User: The target is a glutathione S-transferase from Mycobacteriales, and the binder is a 69-residue minibinder.

Target sequence: MSGVSRLTSGVLQGGEPPAGSGTDTGVMQSRDADAAELLHMCSIEDWARARALGEHRPTSLAESGFIHLSAPYQIHLPANRLYRGRCDLVVLSVALNLLDCPVRWEPGVPSDPESMLFPHLYGPLPIAAVNSVANFRPGPDGFFEPLAQTTY

Starting binder: SLAEELQELFDEFVEELGDELYDEEVRLQYQQINYFVNNSGVFSDEDLETMIEHAKKVIKYLKKRKRRR

The two are predicted to dock like this:
């Protein structure tokens, strides 16, 4: 855990104490060592609809051909860009190995090939691939915080 | 291996960081490359190759940027 052996010199961001989020930091919903944790945010209403249908097909799938996913360290970026101030969002933890369609890591800013990469799911998100669901709320100023300190 | 190649690139990126960690964009690139390195066993070869190519671009960008101010 401590990542000390792995992160001995890599403790650059907040460096030291895994603390920050220590109490909930143990990536707790699913510690499946065989799958990278990917996240998707949607409204509580959209999640309820997805559960009833067995799969999630946000409008972005029809409009762009893929569903936006995020790794924990980056999810606050699209949240703040697209959903600043919203209090009706949930974050779905997605098991990559349970997806039916390919995921491709592509530049978040298509016109800037050096921008950081985001995982894009080229097809619907089956409910069976969702390991956990959590409320995703902004702080008092309406901004979402990075999940790297609290995801697990 | 691809995981070893990515680790070597990460080490090079870290060496180039200097004061650049105060820059949010650079910090996010660090976090992303670090994420792939620390989880390389669960990424496909295609994903690792994609990140390797990306890391090379980021390193070149960082070197060029440091020459400007």
């Amino acid at each position: 855990m401590s990542g000390v052996s792995r992160l001995t010199s890599g403790v650059l961001q907040g460096g030291e104490p895994p603390a920050g989020s220590g109490t909930d930091t143990g990536v707790m919903q699913s510690r499946d060592a065989d799958a990278a944790e990917l996240l998707h945010m949607c409204s509580i209403e959209d999640w309820a609809r997805a559960r009833a249908l067995g799969e999630h097909r946000p409008t972005s799938l029809a409009e762009s051909g893929f569903i936006h996913l995020s790794a924990p360290y980056q999810i606050h970026l699209p949240a703040n860009r697209l959903y600043r101030g919203r209090c009706d969002l949930v974050v779905l933890s997605v098991a990559l190995n349970l997806l039916d369609c390919p995921v491709r890591w592509e530049p978040g800013v298509p016109s800037d090939p050096e921008s950081m990469l985001f995982p894009h799911l080229y097809g619907p998100l089956p409910i069976a691939a969702v390991n956990s669901v959590a409320n995703f709320r902004p702080g008092p100023d309406g901004f979402f915080e990075p999940l790297a300190q609290t995801t697990y | 291996s691809l995981a070893e190649e990515l680790q070597e690139l990460f080490d090079e990126f870290v060496e180039e960081l200097g004061d650049e960690l105060y820059d949010e964009e650079v910090r996010l690139q660090y976090q992303q490359i670090n994420y792939f390195v620390n989880n390389s066993g669960v990424f496909s070869d295609e994903d690792l190759e994609t990140m390797i190519e990306h890391a090379k671009k980021v390193i070149k960008y960082l070197k060029k940027r440091k020459r400007r101010r």

What is the site like?

Reply: It combines hydrophobic and aromatic target residues, including Tyr73, Leu77, Trp105 and Leu117, with a loop carrying Glu114, Ser115 and Met116. The binder meets it mainly through its second and third helices. Every structure here is computed, and so is every outcome, with no binding measured.

User: What does R68K do in the binder?

Reply: The modelled interaction stays about the same. Neither arginine nor lysine at this end of helix 3 keeps in contact with the target. The starting binder remains the best design so far.

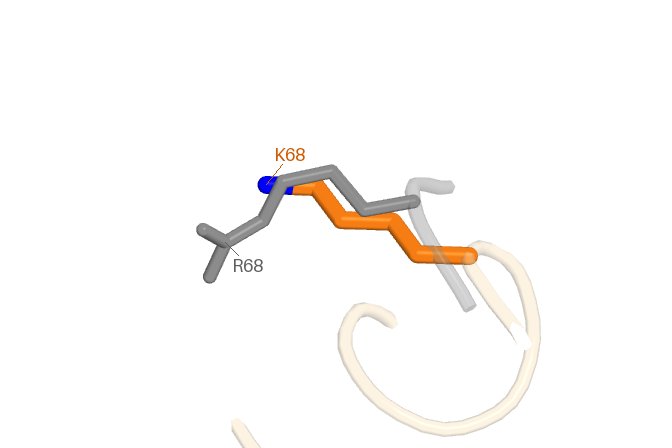
R68K, with the old side chain gray and the new one orange; target residues, blue in close-ups, are too distant to appear here. Here and below, any dashes link polar atoms that lie close in one sampled model; a bond that most other predictions lack is treated as absent in the text.

User: And D47E?

Reply: There is no real change in the modelled interaction. Asp47, on helix 3, only grazes the target's Val103 and Trp105. The longer glutamate rests against Trp105 without evident benefit, so aspartate stays.

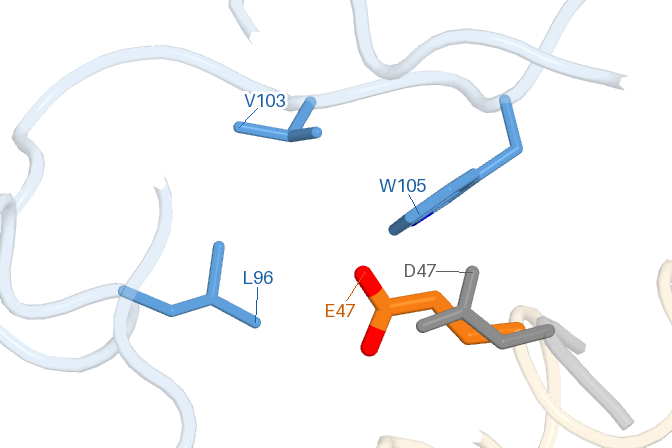
D47E beside target residues Leu96, Val103 and Trp105.

User: How does Q31H fare?

Reply: It leaves the modelled interaction much as it was. Histidine on helix 2 keeps glutamine's contact with target Tyr73 and also reaches Thr150 and Tyr152. The pose shifts, and binder Val42 leaves target Ala35. The mutation is not kept.

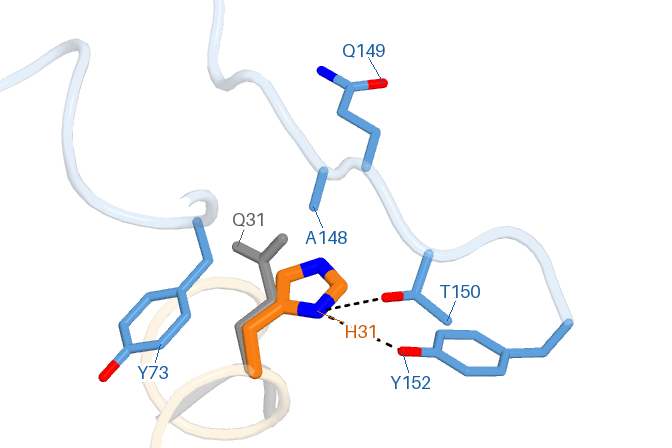
Q31H near target Tyr73, Thr150 and Tyr152, with the old binder laid onto the new pose.

User: What about Q32L?

Reply: The modelled interaction gets far weaker. Gln32, on helix 2, lies against the target's Tyr73, Met116 and Leu117, and hydrogen-bonds to Tyr73 and the Leu117 backbone. Leucine touches Tyr73, Trp105 and Leu117 but cannot make those bonds, which probably explains the loss.

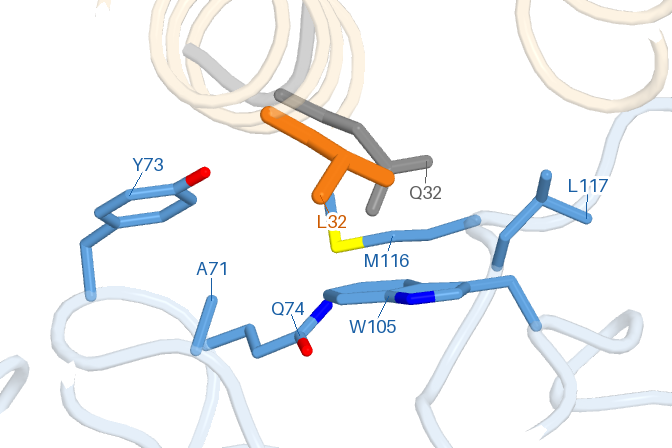
Q32L among target residues Tyr73, Trp105, Met116 and Leu117.

User: What comes of reversing a charge with K57E?

Reply: The modelled interaction is essentially unchanged. Lys57, on helix 3, only brushes target Pro113 and Glu114, and glutamate makes no lasting contact. Elsewhere, binder Val42 trades target Ala35 for Leu96, binder Gln29 loses its bond to the target backbone, and binder His54 leaves target Leu117. Lysine stays.

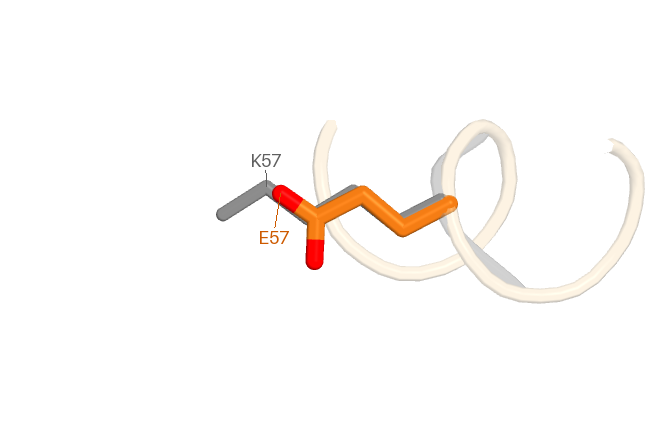
K57E, with the old binder laid onto the new pose and no target residue near enough to draw.

User: What happens with L28I?

Reply: This design has a weaker modelled interaction. Both leucine and isoleucine at this helix 2 position touch the target's Leu77 and Met116, so the contacts don't explain it. Branching closer to the backbone may suit the helix or the surface less well.

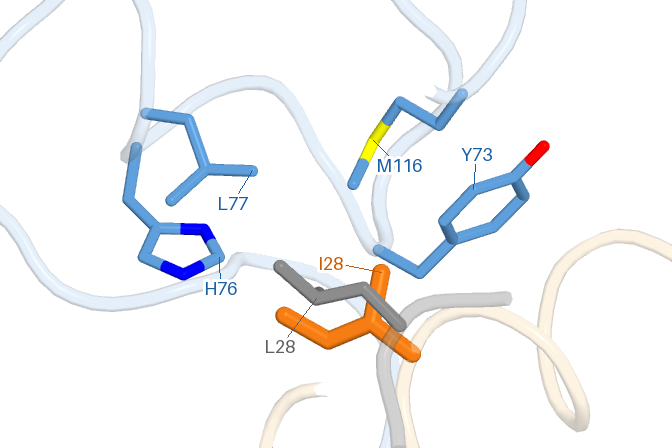
L28I with target residues Tyr73, His76, Leu77 and Met116.

User: And Q32M?

Reply: The modelled interaction weakens. Methionine lies against target Tyr73, Met116 and Leu117 as glutamine does, but without the hydrogen bonds. The pose shifts, bringing binder Tyr30 to target Tyr152 and parting binder Tyr61 from target Glu114. As with leucine, hydrophobic contact seems a poor substitute for the amide.

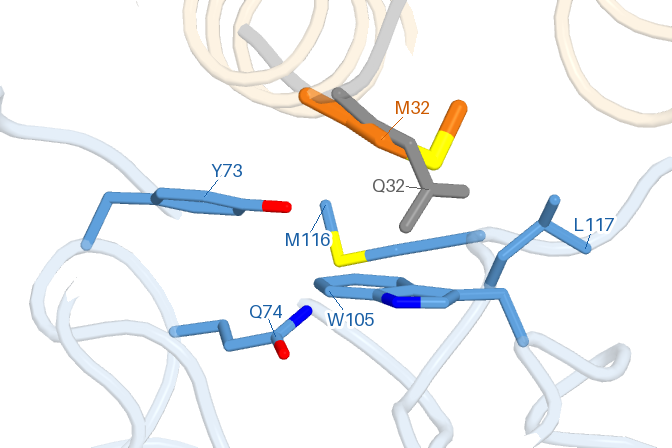
Q32M among target residues Tyr73, Met116 and Leu117.

User: What does Y35W do?

Reply: The modelled interaction gets stronger. Tyr35, on helix 2, touches the target's Ala36, Ala71 and Tyr73 and hydrogen-bonds to the backbone of its Glu37. Tryptophan gives up Ala36 and that bond but reaches target Trp105. Its larger ring plausibly fills the space between Tyr73 and Trp105 better. This becomes the best design so far, and Y35W is carried forward.

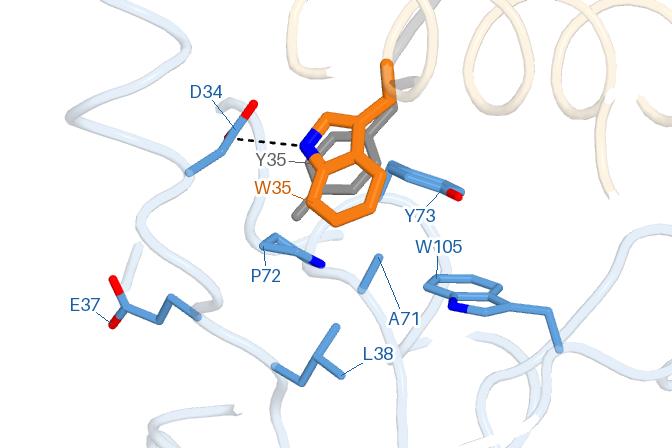
Y35W with target residues Glu37, Ala71, Tyr73 and Trp105.

User: On that background, how does H54Q fare?

Reply: It makes the modelled interaction much weaker. His54, on helix 3, sits against target Glu114 and Leu117, whereas glutamine merely skims Ser115. The pose shifts, and although binder Trp35 gains target Leu38, binder Gln32 loses its bond to target Tyr73 and binder Gln29 leaves target Met116. The histidine ring may help hold helix 2 in place on the target.

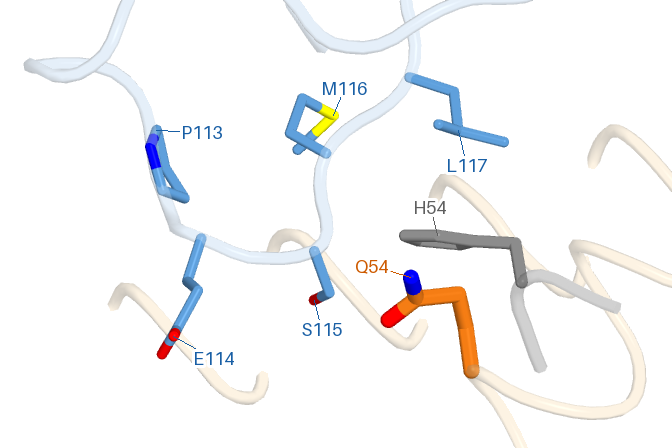
H54Q beside the target stretch from Pro113 to Leu117.

User: What about L28F?

Reply: The modelled interaction comes out weaker. Phenylalanine meets the same target residues as leucine, Leu77 and Met116, while the pose shifts and binder Trp35 picks up target Pro72. The contacts offer no clear cause, though the ring may be too bulky here.

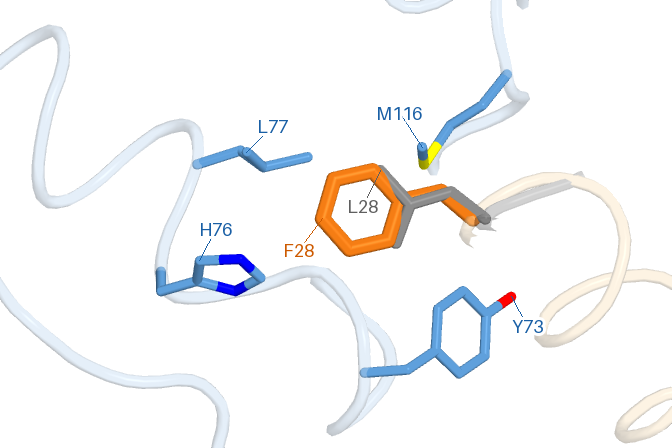
L28F with target residues Tyr73, His76, Leu77 and Met116.

User: And Q29R?

Reply: This mutation strengthens the modelled interaction. Arginine on helix 2 keeps glutamine's hydrogen bond to the target's Glu114 backbone and its contact with Met116, and adds Ser115. In the shifted pose, binder His54 bonds to the Ser115 backbone, and binder Glu25 no longer sits near the like-charged target Asp112. A closer fit to this acidic loop, perhaps helped by the positive charge, is a likely reason. The best design so far is now Q29R+Y35W.

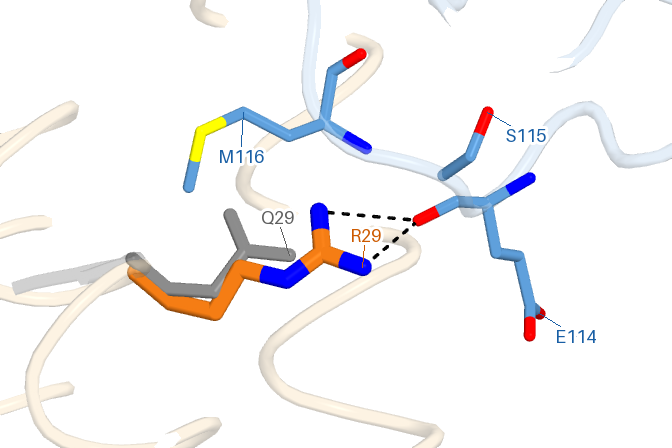
Q29R near target Glu114, Ser115 and Met116, with the old binder laid onto the new pose.

User: What happens with F43W?

Reply: The modelled interaction becomes far weaker. Phe43, in a binder loop, leans on target Trp105. Tryptophan keeps that contact and adds target Ala36, but the pose shifts, binder Arg29 leaves target Met116, and binder His54 loses its bond to target Ser115. Extra bulk here may disturb the fit elsewhere.

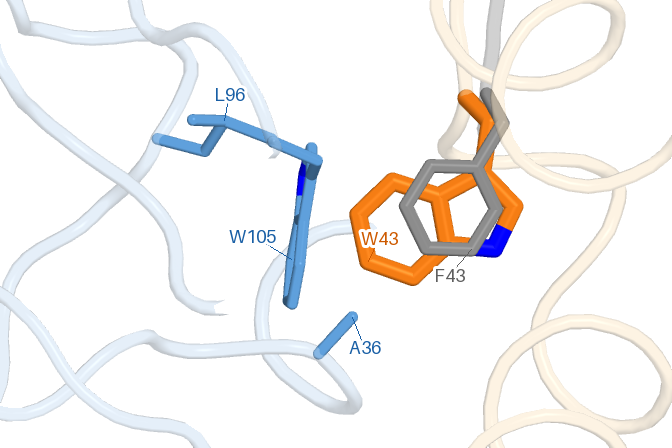
F43W beside target residues Ala36, Leu96 and Trp105.

User: What does L28I do with Arg29 and Trp35 present?

Reply: Here the modelled interaction gets much weaker. Isoleucine still touches target Leu77 and Met116, but the binder moves and its His54 loses the bond to the target's Ser115 backbone. Side-chain shape seems to matter even when the immediate partners stay the same.

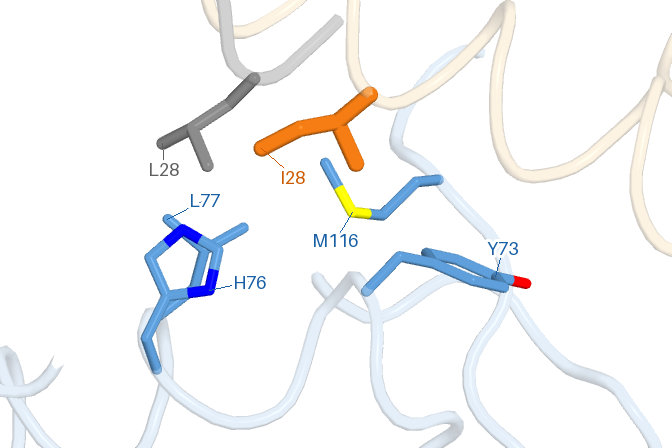
L28I in the Q29R+Y35W binder, with target residues Tyr73, Leu77 and Met116.

User: How does D47N fare?

Reply: A weaker modelled interaction results. Where aspartate hardly reaches target Val103 and Trp105, asparagine bonds to the Val103 backbone and rests on Trp105. However, the pose shifts, and the binder's Arg29, His54 and Tyr61 lose contacts with target Ser115 or Glu114. Since glutamate is tolerated in the starting binder, the negative charge may matter, perhaps because target Arg104 is nearby.

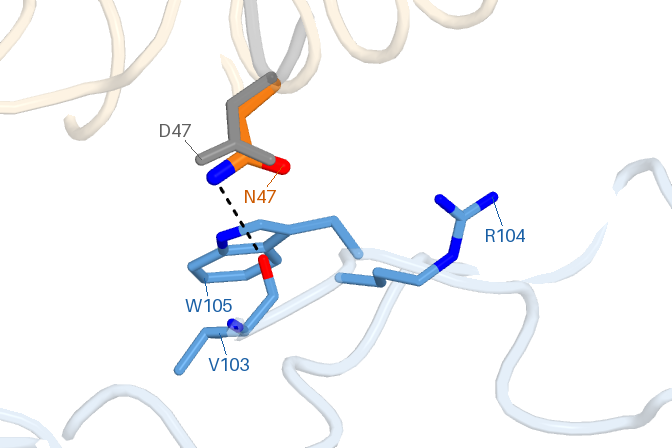
D47N beside target residues Val103, Arg104 and Trp105.

User: And Q32I?

Reply: The modelled interaction weakens sharply. Isoleucine touches only Met116 on the target, giving up glutamine's packing and hydrogen bonds with Tyr73 and Leu117. Contacts with target Glu114 and Ser115 also go, and a new bond from binder Glu24 to target His76 does not compensate. Leucine, methionine and isoleucine all point to a need for glutamine's polar end.

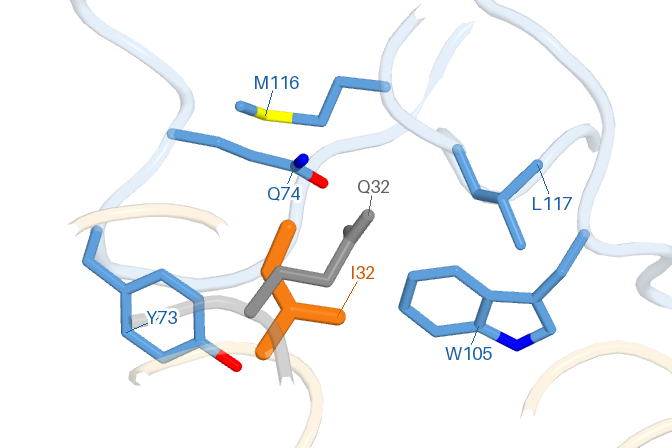
Q32I among target residues Tyr73, Trp105, Met116 and Leu117.

User: What about H54I?

Reply: This design's modelled interaction is far weaker. Isoleucine keeps histidine's contact with target Leu117 but loses Glu114 and the bond to the Ser115 backbone. The pose shifts, and binder Gln32 loses its hydrogen bonds to the target. Both replacements of His54 unsettle Gln32, suggesting that these binder residues work together.

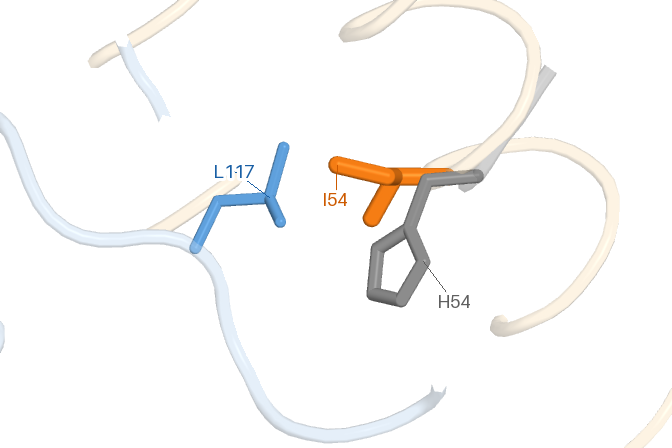
H54I beside target Leu117, with the old binder laid onto the new pose.

User: What does F10Y do?

Reply: The modelled interaction holds about level. Neither ring at this helix 1 position has a persistent target contact. Binder Phe36 gains target Leu117 and binder Met51 gains target Trp105, with no clear benefit, so Phe10 stays.

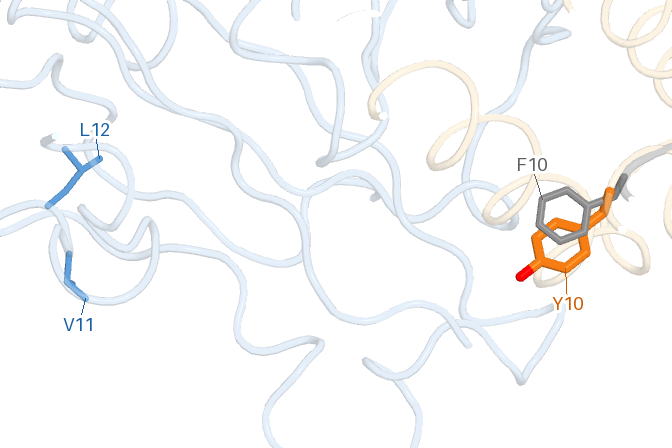
F10Y with target residues Val11 and Leu12.

User: And L28N?

Reply: The modelled interaction is much weaker. Asparagine keeps leucine's contact with target Met116 but loses Leu77, while binder Arg29 and Tyr61 lose contact with target Ser115 and Glu114, respectively. A shorter, polar side chain probably covers this hydrophobic patch poorly. Given isoleucine and phenylalanine, the position appears to need leucine's shape as well as its hydrophobicity.

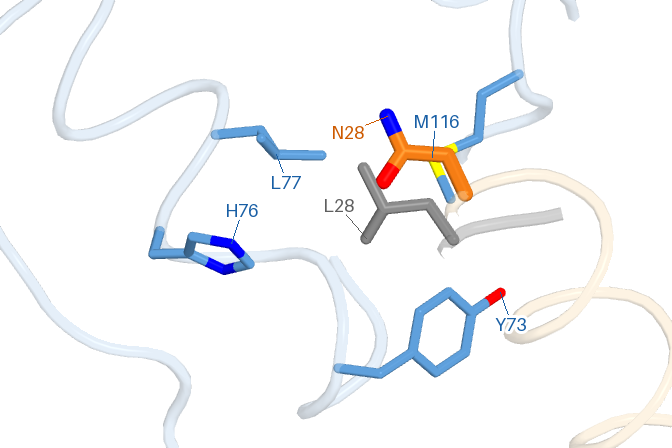
L28N with target residues Tyr73, His76, Leu77 and Met116.

User: How does M51I fare?

Reply: The modelled interaction grows stronger. Met51, on helix 3, only brushes target Leu117, and isoleucine has no consistent target contact, so the effect is probably indirect. As the pose shifts, binder Phe36 settles against Leu117, and binder Lys57 meets target Glu114 while binder Tyr61 leaves it. Isoleucine may change how the binder's helices sit together. The mutation is kept.

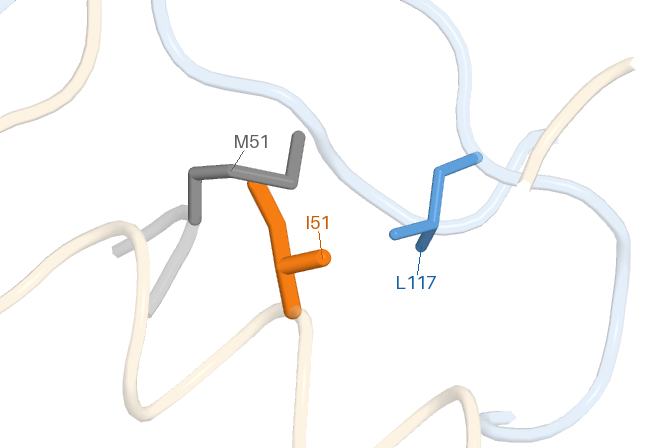
M51I beside target Leu117.

User: Which design is best overall?

Reply: It is Q29R+Y35W+M51I, whose modelled interaction is far stronger than the starting binder's and whose interface is predicted with confidence.

Final binder: SLAEELQELFDEFVEELGDELYDEEVRLRYQQINWFVNNSGVFSDEDLETIIEHAKKVIKYLKKRKRRR

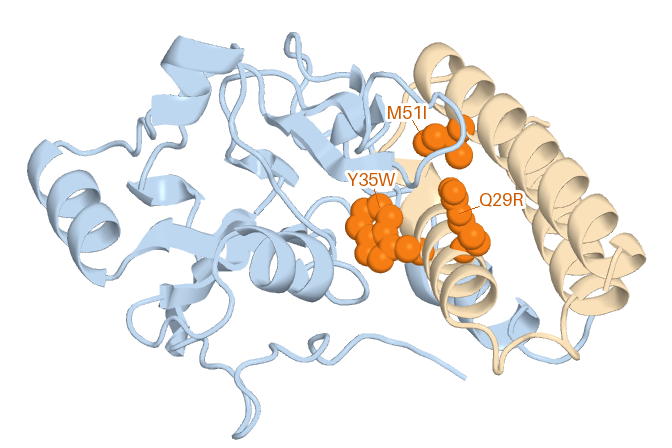
The final complex, with the target pale blue, the binder pale orange and the side chains of Q29R+Y35W+M51I as orange spheres.

User: What does this target want from a binder?

Reply: The predictions favor a helix 2 that combines hydrophobic packing with well-placed hydrogen bonds. That means leucine at binder position 28 against target Met116, arginine at 29 along the target's Glu114 to Met116 loop, and glutamine at 32 bonding to target Tyr73 and the Leu117 backbone. Tryptophan at 35 spans the target's Leu38, Ala71, Tyr73 and Trp105, and the binder's Phe36 and Phe43 also gather around Trp105.

On helix 3, they favor histidine at 54, bonding to the target's Ser115 backbone and resting on its Leu117, and isoleucine at 51, apparently in a supporting role. An acidic side chain suits position 47, where the final design's aspartate forms a salt bridge with target Arg104.

The predictions argue against hydrophobic replacements for binder Gln32, glutamine or isoleucine at 54, a reshaped or polar side chain at 28, tryptophan at 43 and asparagine at 47. An added local contact is not enough in these models, especially when the binder loses some of its hold on the target loop around Ser115.